Tuning a two-helix minibinder against a YCII-related protein

Target, a YCII-related domain-containing protein from Rhodobacterales: MTHWTVTFQDAPDMARVRADRARRDAHIAFVRAHPELQIGGALAMRPEQDFPGAIWNVEAASRDAVERLILRDPYYVASLRRYQITKWGRLPVTDAPVA

Starting binder, 64 residues: SEANMSPEAREIYREWRAYLARQLRAFLRSIRRNLAKATDEEERADLRESIAQVERFLRELAAQ

A model of the two together, with the target as the first chain:
Amino acid sequence: MTHWTVTFQDAPDMARVRADRARRDAHIAFVRAHPELQIGGALAMRPEQDFPGAIWNVEAASRDAVERLILRDPYYVASLRRYQITKWGRLPVTDAPVA
Amino acid sequence: SEANMSPEAREIYREWRAYLARQLRAFLRSIRRNLAKATDEEERADLRESIAQVERFLRELAAQ
């Protein structure tokens, strides 16, 4: 099993996706169903603030497995959310924003 | 669109970019430590590629 980091950059209209109650509930359920996916961060100390991106730590056997998680996330919208997948060590999840 | 962001939204984007840059620099330190310890050539090649990728992304971020 290998450690991956995913970094996300969101276009401004992504704020509507993140604020949609149905999408948010589905996203939370998705994250809970995938223990290999760790979302969190230092900015979690400001839980009411909506940040235009996220950082994930992911344990997965391959880049394809990581990308499948990204694309199946209820928050993913191809025109609004860009991502980079990097193979390296874990970040402490307490330093990544929730989303 | 980006052109119609409020001042508050622009500030959040600046904060996010600064935070992301700090995290990417920490990633880079971690990858470099792993490379210094690695003896397997496939692992070393992967780590070098990751370093190059993160350095490229940091340059792109700085240009925004």
């Amino acid at each position: 099993m290998t450690h991956w980091t995913v970094t996300f950059q969101d276009a401004p209209d992504m704020a509507r996706v993140r604020a949609d109650r149905a999408r948010r509930d589905a996203h939370i359920a998705f994250v809970r169903a995938h223990p290999e996916l760790q979302i969190g961060g230092a900015l979690a100390m400001r839980p009411e603030q909506d940040f235009p991106g996220a950082i994930w730590n992911v344990e997965a056997a391959s880049r394809d497995a990581v990308e499948r998680l990204i694309l199946r996330d209820p928050y993913y919208v191809a025109s609004l959310r860009r991502y980079q997948i990097t193979k390296w060590g874990r970040l402490p999840v307490t330093d990544a924003p929730v989303a | 669109s980006e052109a119609n962001m409020s001042p508050e939204a622009r500030e959040i984007y600046r904060e996010w970019r600064a935070y992301l840059a700090r995290q990417l620099r920490a990633f880079l330190r971690s990858i470099r430590r792993n490379l210094a310890k690695a003896t397997d050539e496939e692992e070393r090649a992967d780590l070098r590629e990751s370093i190059a990728q993160v350095e490229r992304f940091l340059r792109e971020l700085a240009a925004q």

The target site spans strands carrying Thr5, Thr7, Ile55 and Gln84 through Gly89, a helical patch at Ala42, and loops bearing Arg46, Phe51 and Pro97. The binder's first helix lays Trp16, Tyr19, Leu20, Phe27 and Ile31 across this surface, while its second follows the strand containing target Lys87.

All structures and binding effects here are computed, not measured. Each variant is built on and compared with the current lead, initially the starting binder.

Q: What does S30A/E43D do?

A: Predicted binding is stronger, and this becomes the current lead. Binder Ala30 rests against target Trp88 as serine did, and alanine generally suits a helix better. Asp43 forms a salt bridge with target Arg90, where glutamate had no lasting partner. Either change could be responsible.

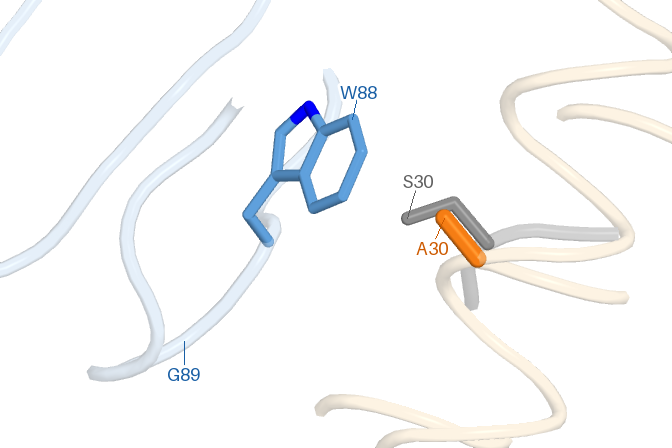
S30A beside target Trp88 and Gly89, with the old side chain gray, the new one orange and target residues blue. The close-ups each come from a single predicted structure, whose polar contacts are dashed; the text follows the consensus of the predictions, so the two can differ.

Q: How does E15A/F27K fare?

A: It ranks worse and is dropped. Binder position 15 makes no stable contact before or after. Lys27 still touches target Thr5 and hydrogen-bonds to target Asn57, but loses phenylalanine's packing against target Trp88, while binder Asn34 leaves target Leu91. The polar bond probably cannot repay that lost packing.

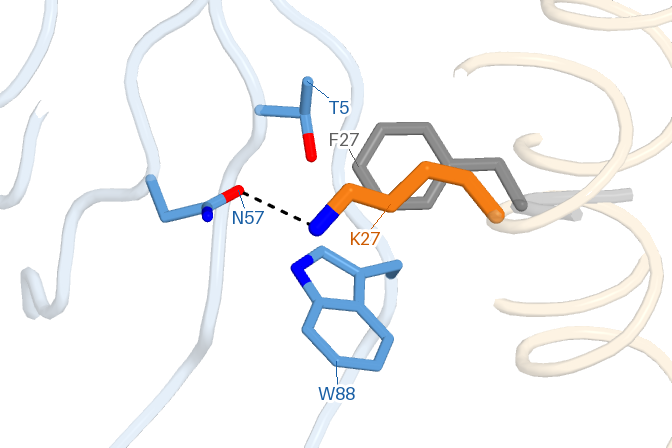
F27K with target Thr5, Asn57 and Trp88.

Q: What about F27Y/Q64A?

A: The modelled interaction gets weaker, so the lead stands. Binder Tyr27 keeps target Thr5 and Trp88 and adds Ile55 and Pro97, the latter also touched by binder Ala26. Position 64 stays clear of the target. The contacts don't explain the decline, though burying a hydroxyl may carry a cost.

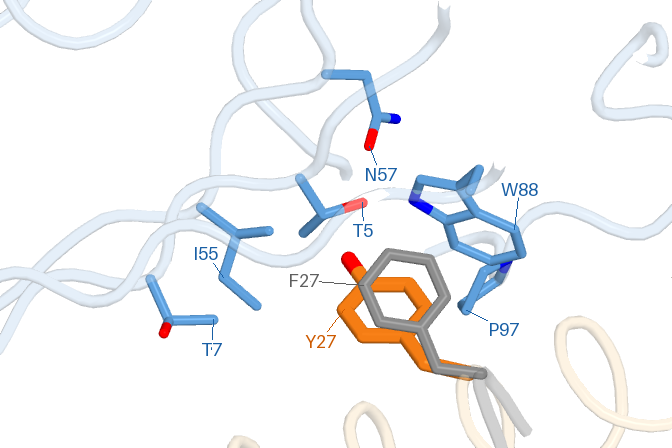
F27Y among target Thr5, Ile55, Trp88 and Pro97.

Q: What happens with Y13L/F57Q?

A: The pair is predicted to improve binding, and both are kept. Binder Leu13 gives up tyrosine's hydrogen bond to the target Asp10 backbone and only grazes target Pro52. Phe57 lay against target Thr7, Gln9 and Gln84; Gln57 retains Gln84 and hydrogen-bonds to Thr7, plausibly a better match for this polar patch. Binder Phe27 also gains target Ile55.

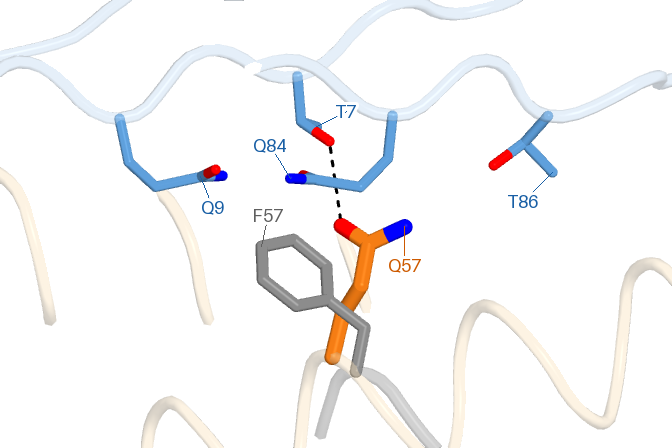
F57Q near target Thr7, Gln9 and Gln84.

Q: Where does I31R/D46P lead?

A: Predicted binding is far weaker, with no reliable docked structure, and the variant is discarded. Binder Ile31 had covered target Trp88, and Asp46 had formed a salt bridge with target Lys87. Arginine brings charge to a nonpolar contact, while proline removes the acid and may distort the second helix.

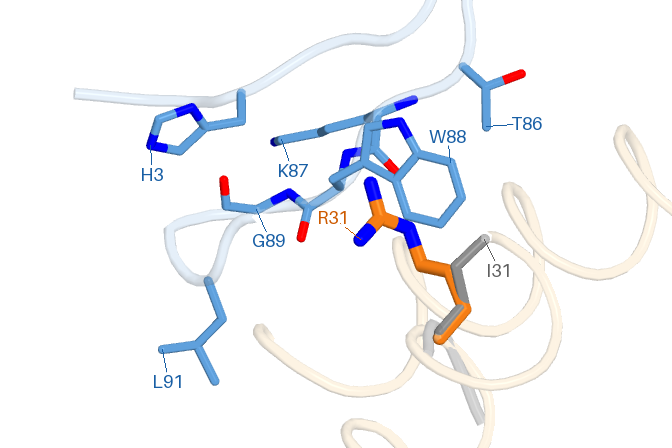
I31R overlaid on the lead's pose, by target Lys87, Trp88 and Leu91.

Q: How does A9Q/F27L compare?

A: It ranks better and becomes the current lead. Binder position 9 has no persistent contact either way. Leu27 keeps target Thr5, Trp88 and Pro97, trading Ile55 and Ala96 for Thr86. Binder Asn34 moves from target Leu91 to hydrogen-bond with the Trp88 backbone. The smaller hydrophobe may let the helix settle better, although Gln9 could also contribute.

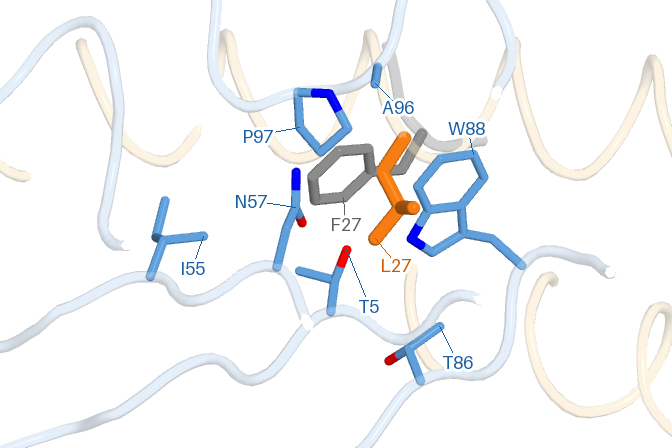
F27L among target Thr5, Thr86, Trp88 and Pro97.

Q: What follows from N34S/S50I?

A: This is predicted to be severely damaging and is not kept; the binder cannot be placed with confidence. Its Asn34 and Ser50 had hydrogen-bonded to the backbone of target Trp88 and Lys87, respectively. Serine at 34 may be too short, and isoleucine has no side-chain hydrogen-bonding group.

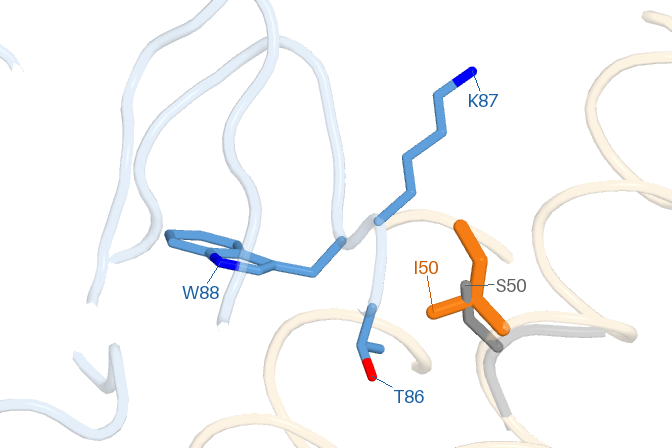
S50I overlaid on the lead's pose, beside target Thr86, Lys87 and Trp88.

Q: And L27E/V54I?

A: The variant ranks far worse, lacks a dependable pose and is set aside. Glutamate puts a charge where binder Leu27 nestled against target Trp88 and Pro97, probably at a high cost in lost hydration. Binder Val54 only brushed target Thr86, and isoleucine's separate effect is unknown.

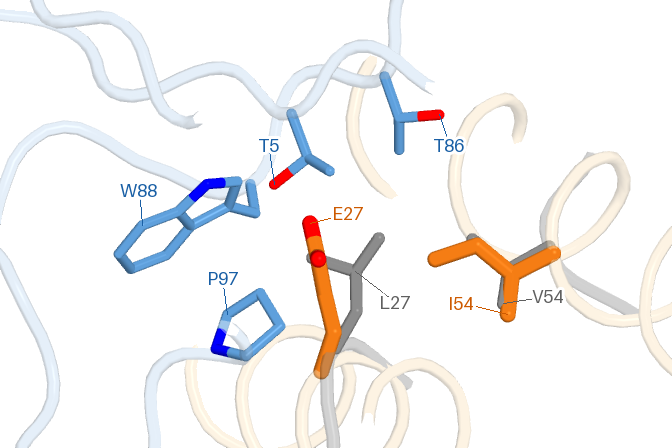
L27E/V54I overlaid on the lead's pose, with target Thr5, Thr86, Trp88 and Pro97.

Q: What is the effect of L24D/R33Q?

A: The modelled interaction gets much weaker, leaving the lead in place. Binder Leu24 had skimmed target Thr7; Asp24 instead pairs with target Arg82, in a different binding pose. Gln33 loses arginine's salt bridge to target Asp95. The new charge pair apparently does not make up for the original arrangement.

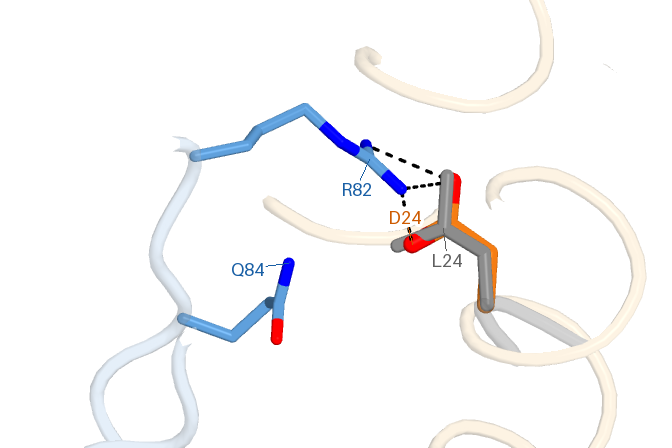
L24D near target Arg82 and Gln84, with the old binder overlaid on the variant's pose.

Q: How does E15N/Q57N perform?

A: Predicted binding is weaker, and neither substitution stays. In this lead, binder Glu15 forms a salt bridge with target Arg46 and lies against Phe51; asparagine does neither. Binder Asn57 only grazes target Thr7 and Gln84, seemingly too short for glutamine's hydrogen bond. Binder Ile12 also loses target Gln49.

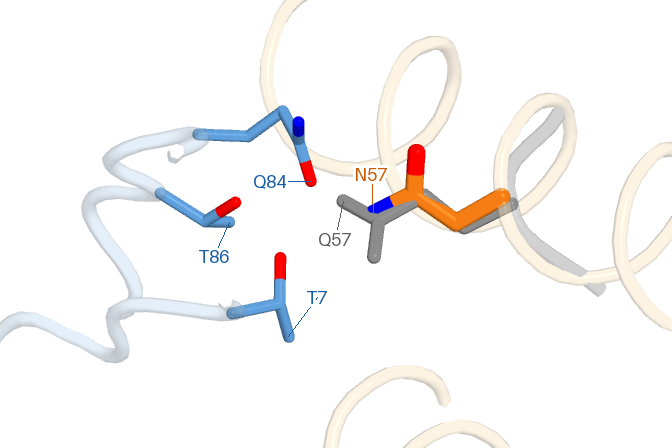
Q57N with target Thr7, Gln84 and Thr86.

Q: What does L20W/Q23D bring?

A: It is predicted to impair binding greatly and is rejected. Binder Trp20 keeps leucine's contact with target Ile55 and adds Thr7, Phe8 and Ala54. Asp23 also stays on Ile55, but exchanges glutamine's hydrogen bonds to the target Pro97 and Val98 backbone for one to Gly41. Binder Ile12, Tyr19 and Leu27 lose target Gln49, Ile55 and Pro97, respectively, suggesting that the helix sits less well.

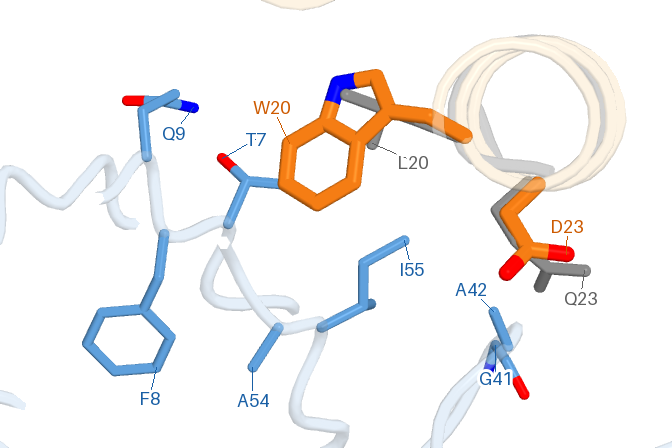
L20W/Q23D around target Thr7, Phe8, Gly41 and Ile55.

Q: How about I31P/L47Y?

A: It ranks much worse, so the lead holds. Binder Ile31 and Leu47 both pressed against target Trp88. Tyr47 extends to target Lys87 and Gly89, but Pro31 makes only glancing contact with Lys87 and Trp88. Despite new contacts from binder Leu20, Ala30 and Ser50, a proline within the helix is a likely liability.

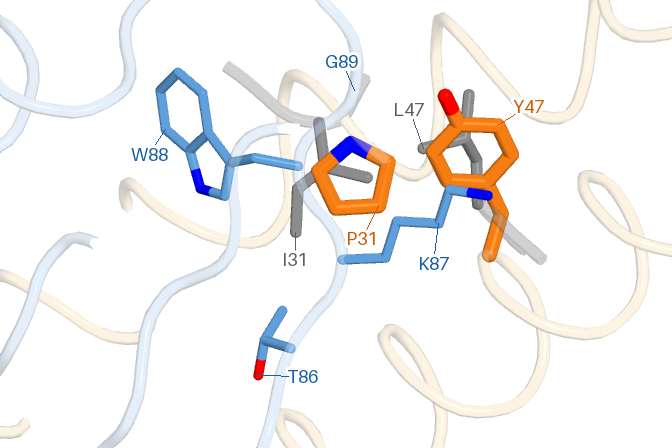
I31P/L47Y beside target Lys87, Trp88 and Gly89.

Q: What comes of L27F/D46N?

A: Predicted binding falls sharply, no convincing pose emerges, and the variant is dropped. Phenylalanine returns to binder position 27, next to target Trp88, while Asn46 removes the charge that paired with target Lys87. Earlier leads accommodated Phe27, so suspicion falls mainly on D46N, though it is not tested alone.

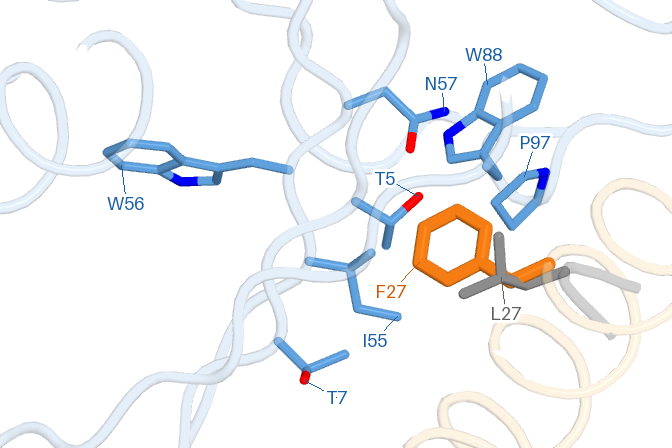
L27F overlaid on the lead's pose, among target Thr5, Ile55, Trp88 and Pro97.

Q: What does Y19K/D46L do?

A: It ranks far below the lead, which stays, and its placement is uncertain. Lysine replaces the ring of binder Tyr19, which covered nonpolar target Ala42 and Ile55. Leu46 cannot form a salt bridge with target Lys87. Proline, asparagine and leucine at 46 all accompany a lost pose, pointing to the acid's importance, though each comes with another substitution.

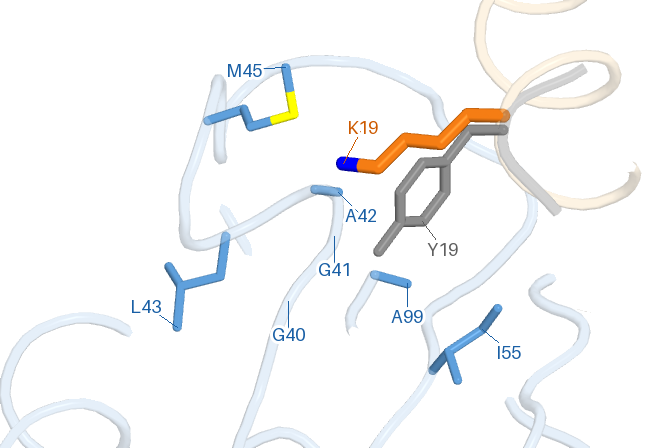
Y19K near target Ala42, Leu43 and Ile55.

Q: How does W16V/Q57S turn out?

A: The pair is predicted to be highly damaging, yields no trustworthy complex and is discarded. Binder Trp16 spread across target Leu43 and Phe51 through Ile55, an area valine is unlikely to cover. Serine at binder position 57 probably cannot reach target Thr7 as glutamine did.

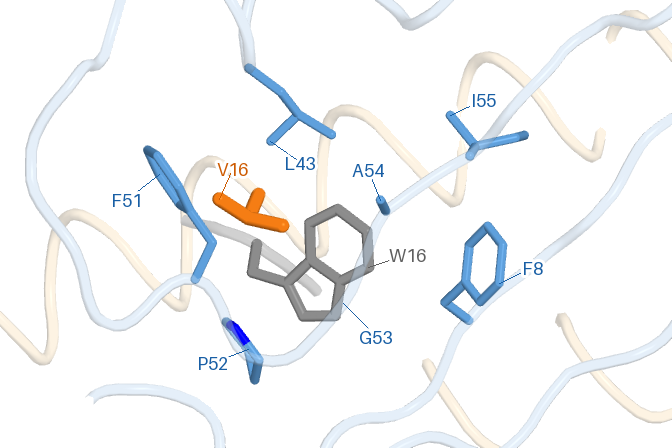
W16V with target Leu43, Phe51, Pro52 and Ile55.

Q: What changes with I12Y/Y19Q?

A: The modelled interaction gets far weaker, and the lead is retained. Binder Tyr12 keeps target Gln49 but swaps Phe51 for Pro52. Gln19 leaves target Ala42 and Ile55 for Leu43 and Met45. Binder Glu15 loses its salt bridge to target Arg46, and Leu20 loses Ile55, so the original pair may help seat this whole stretch of helix.

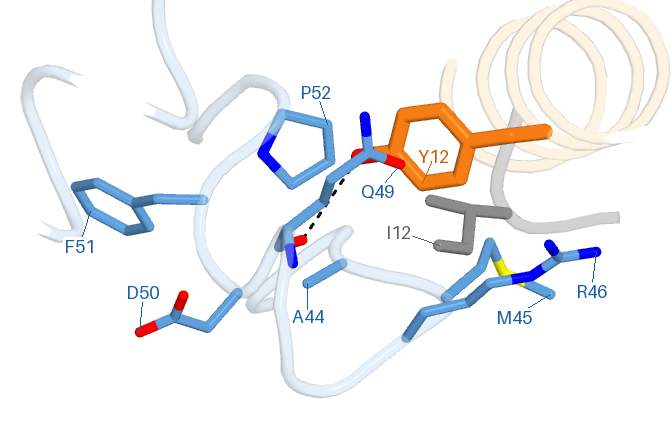
I12Y near target Arg46, Gln49, Phe51 and Pro52.

Q: What is the result of D43Q/Q57T?

A: Predicted binding is much weaker, and the variant is not adopted. Binder Asp43 pairs with target Lys87 in this lead, whereas Gln43 finds no lasting partner. Thr57 keeps target Gln84 but loses the hydrogen bond to Thr7. Binder Tyr19 also leaves target Ala42, and new contacts from binder Met5, Trp16 and Leu20 apparently fail to compensate.

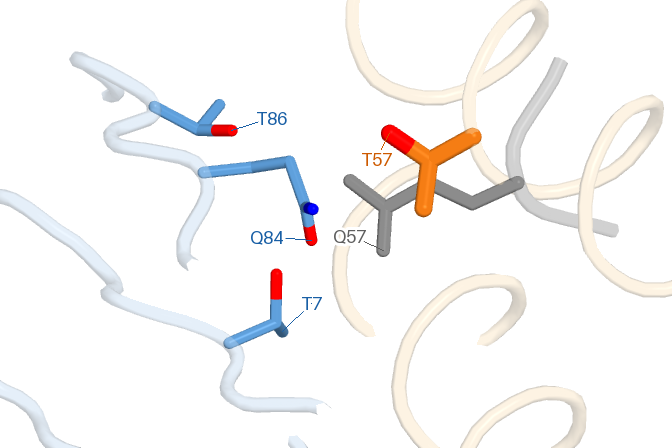
Q57T beside target Thr7, Gln84 and Thr86.

The best design overall carries A9Q/Y13L/F27L/S30A/E43D/F57Q. It ranks far better than the start, and its interface is predicted with confidence.

Final binder: SEANMSPEQREILREWRAYLARQLRALLRAIRRNLAKATDEEDRADLRESIAQVERQLRELAAQ

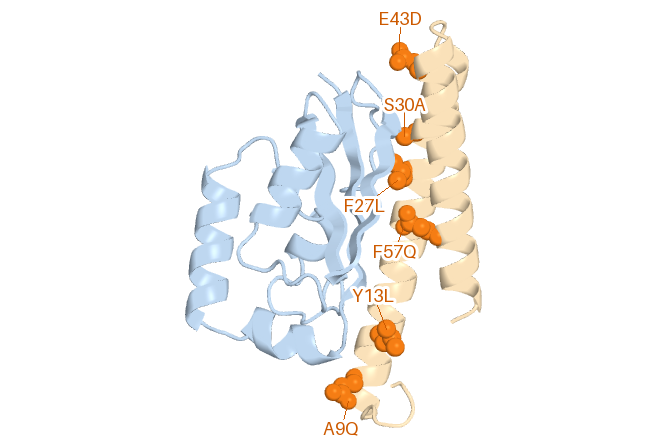
The final complex, with the target pale blue, the binder pale orange and side chains that differ from the start as orange spheres.

What does this target want? Every substitution was tried in a pair, so individual preferences are inferences. The predictions favor a hydrophobic stripe along the binder's first helix: Ile12 on target Phe51, the broad ring of Trp16 across target Phe51 through Ile55, and Tyr19 and Leu20 over target Ile55. Binder Leu27, Ile31 and Leu47 supply aliphatic side chains around target Trp88.

They also favor matched polar groups around that stripe. Binder Asp43 and Asp46 meet target Lys87, Glu15 meets target Arg46, and Arg33 meets target Asp95. Binder Gln23, Asn34 and Ser50 hydrogen-bond to the target backbone, while Gln53 and Gln57 reach target Thr86 and Thr7.

The predictions argue against charge at binder positions 19, 24, 27 and 31, proline within the helices, neutralizing the salt bridges, and shortening Trp16 or Gln57. Extra bulk is no shortcut either: variants with Trp20, Tyr27 or Tyr47 touch more of the target at those positions yet rank worse.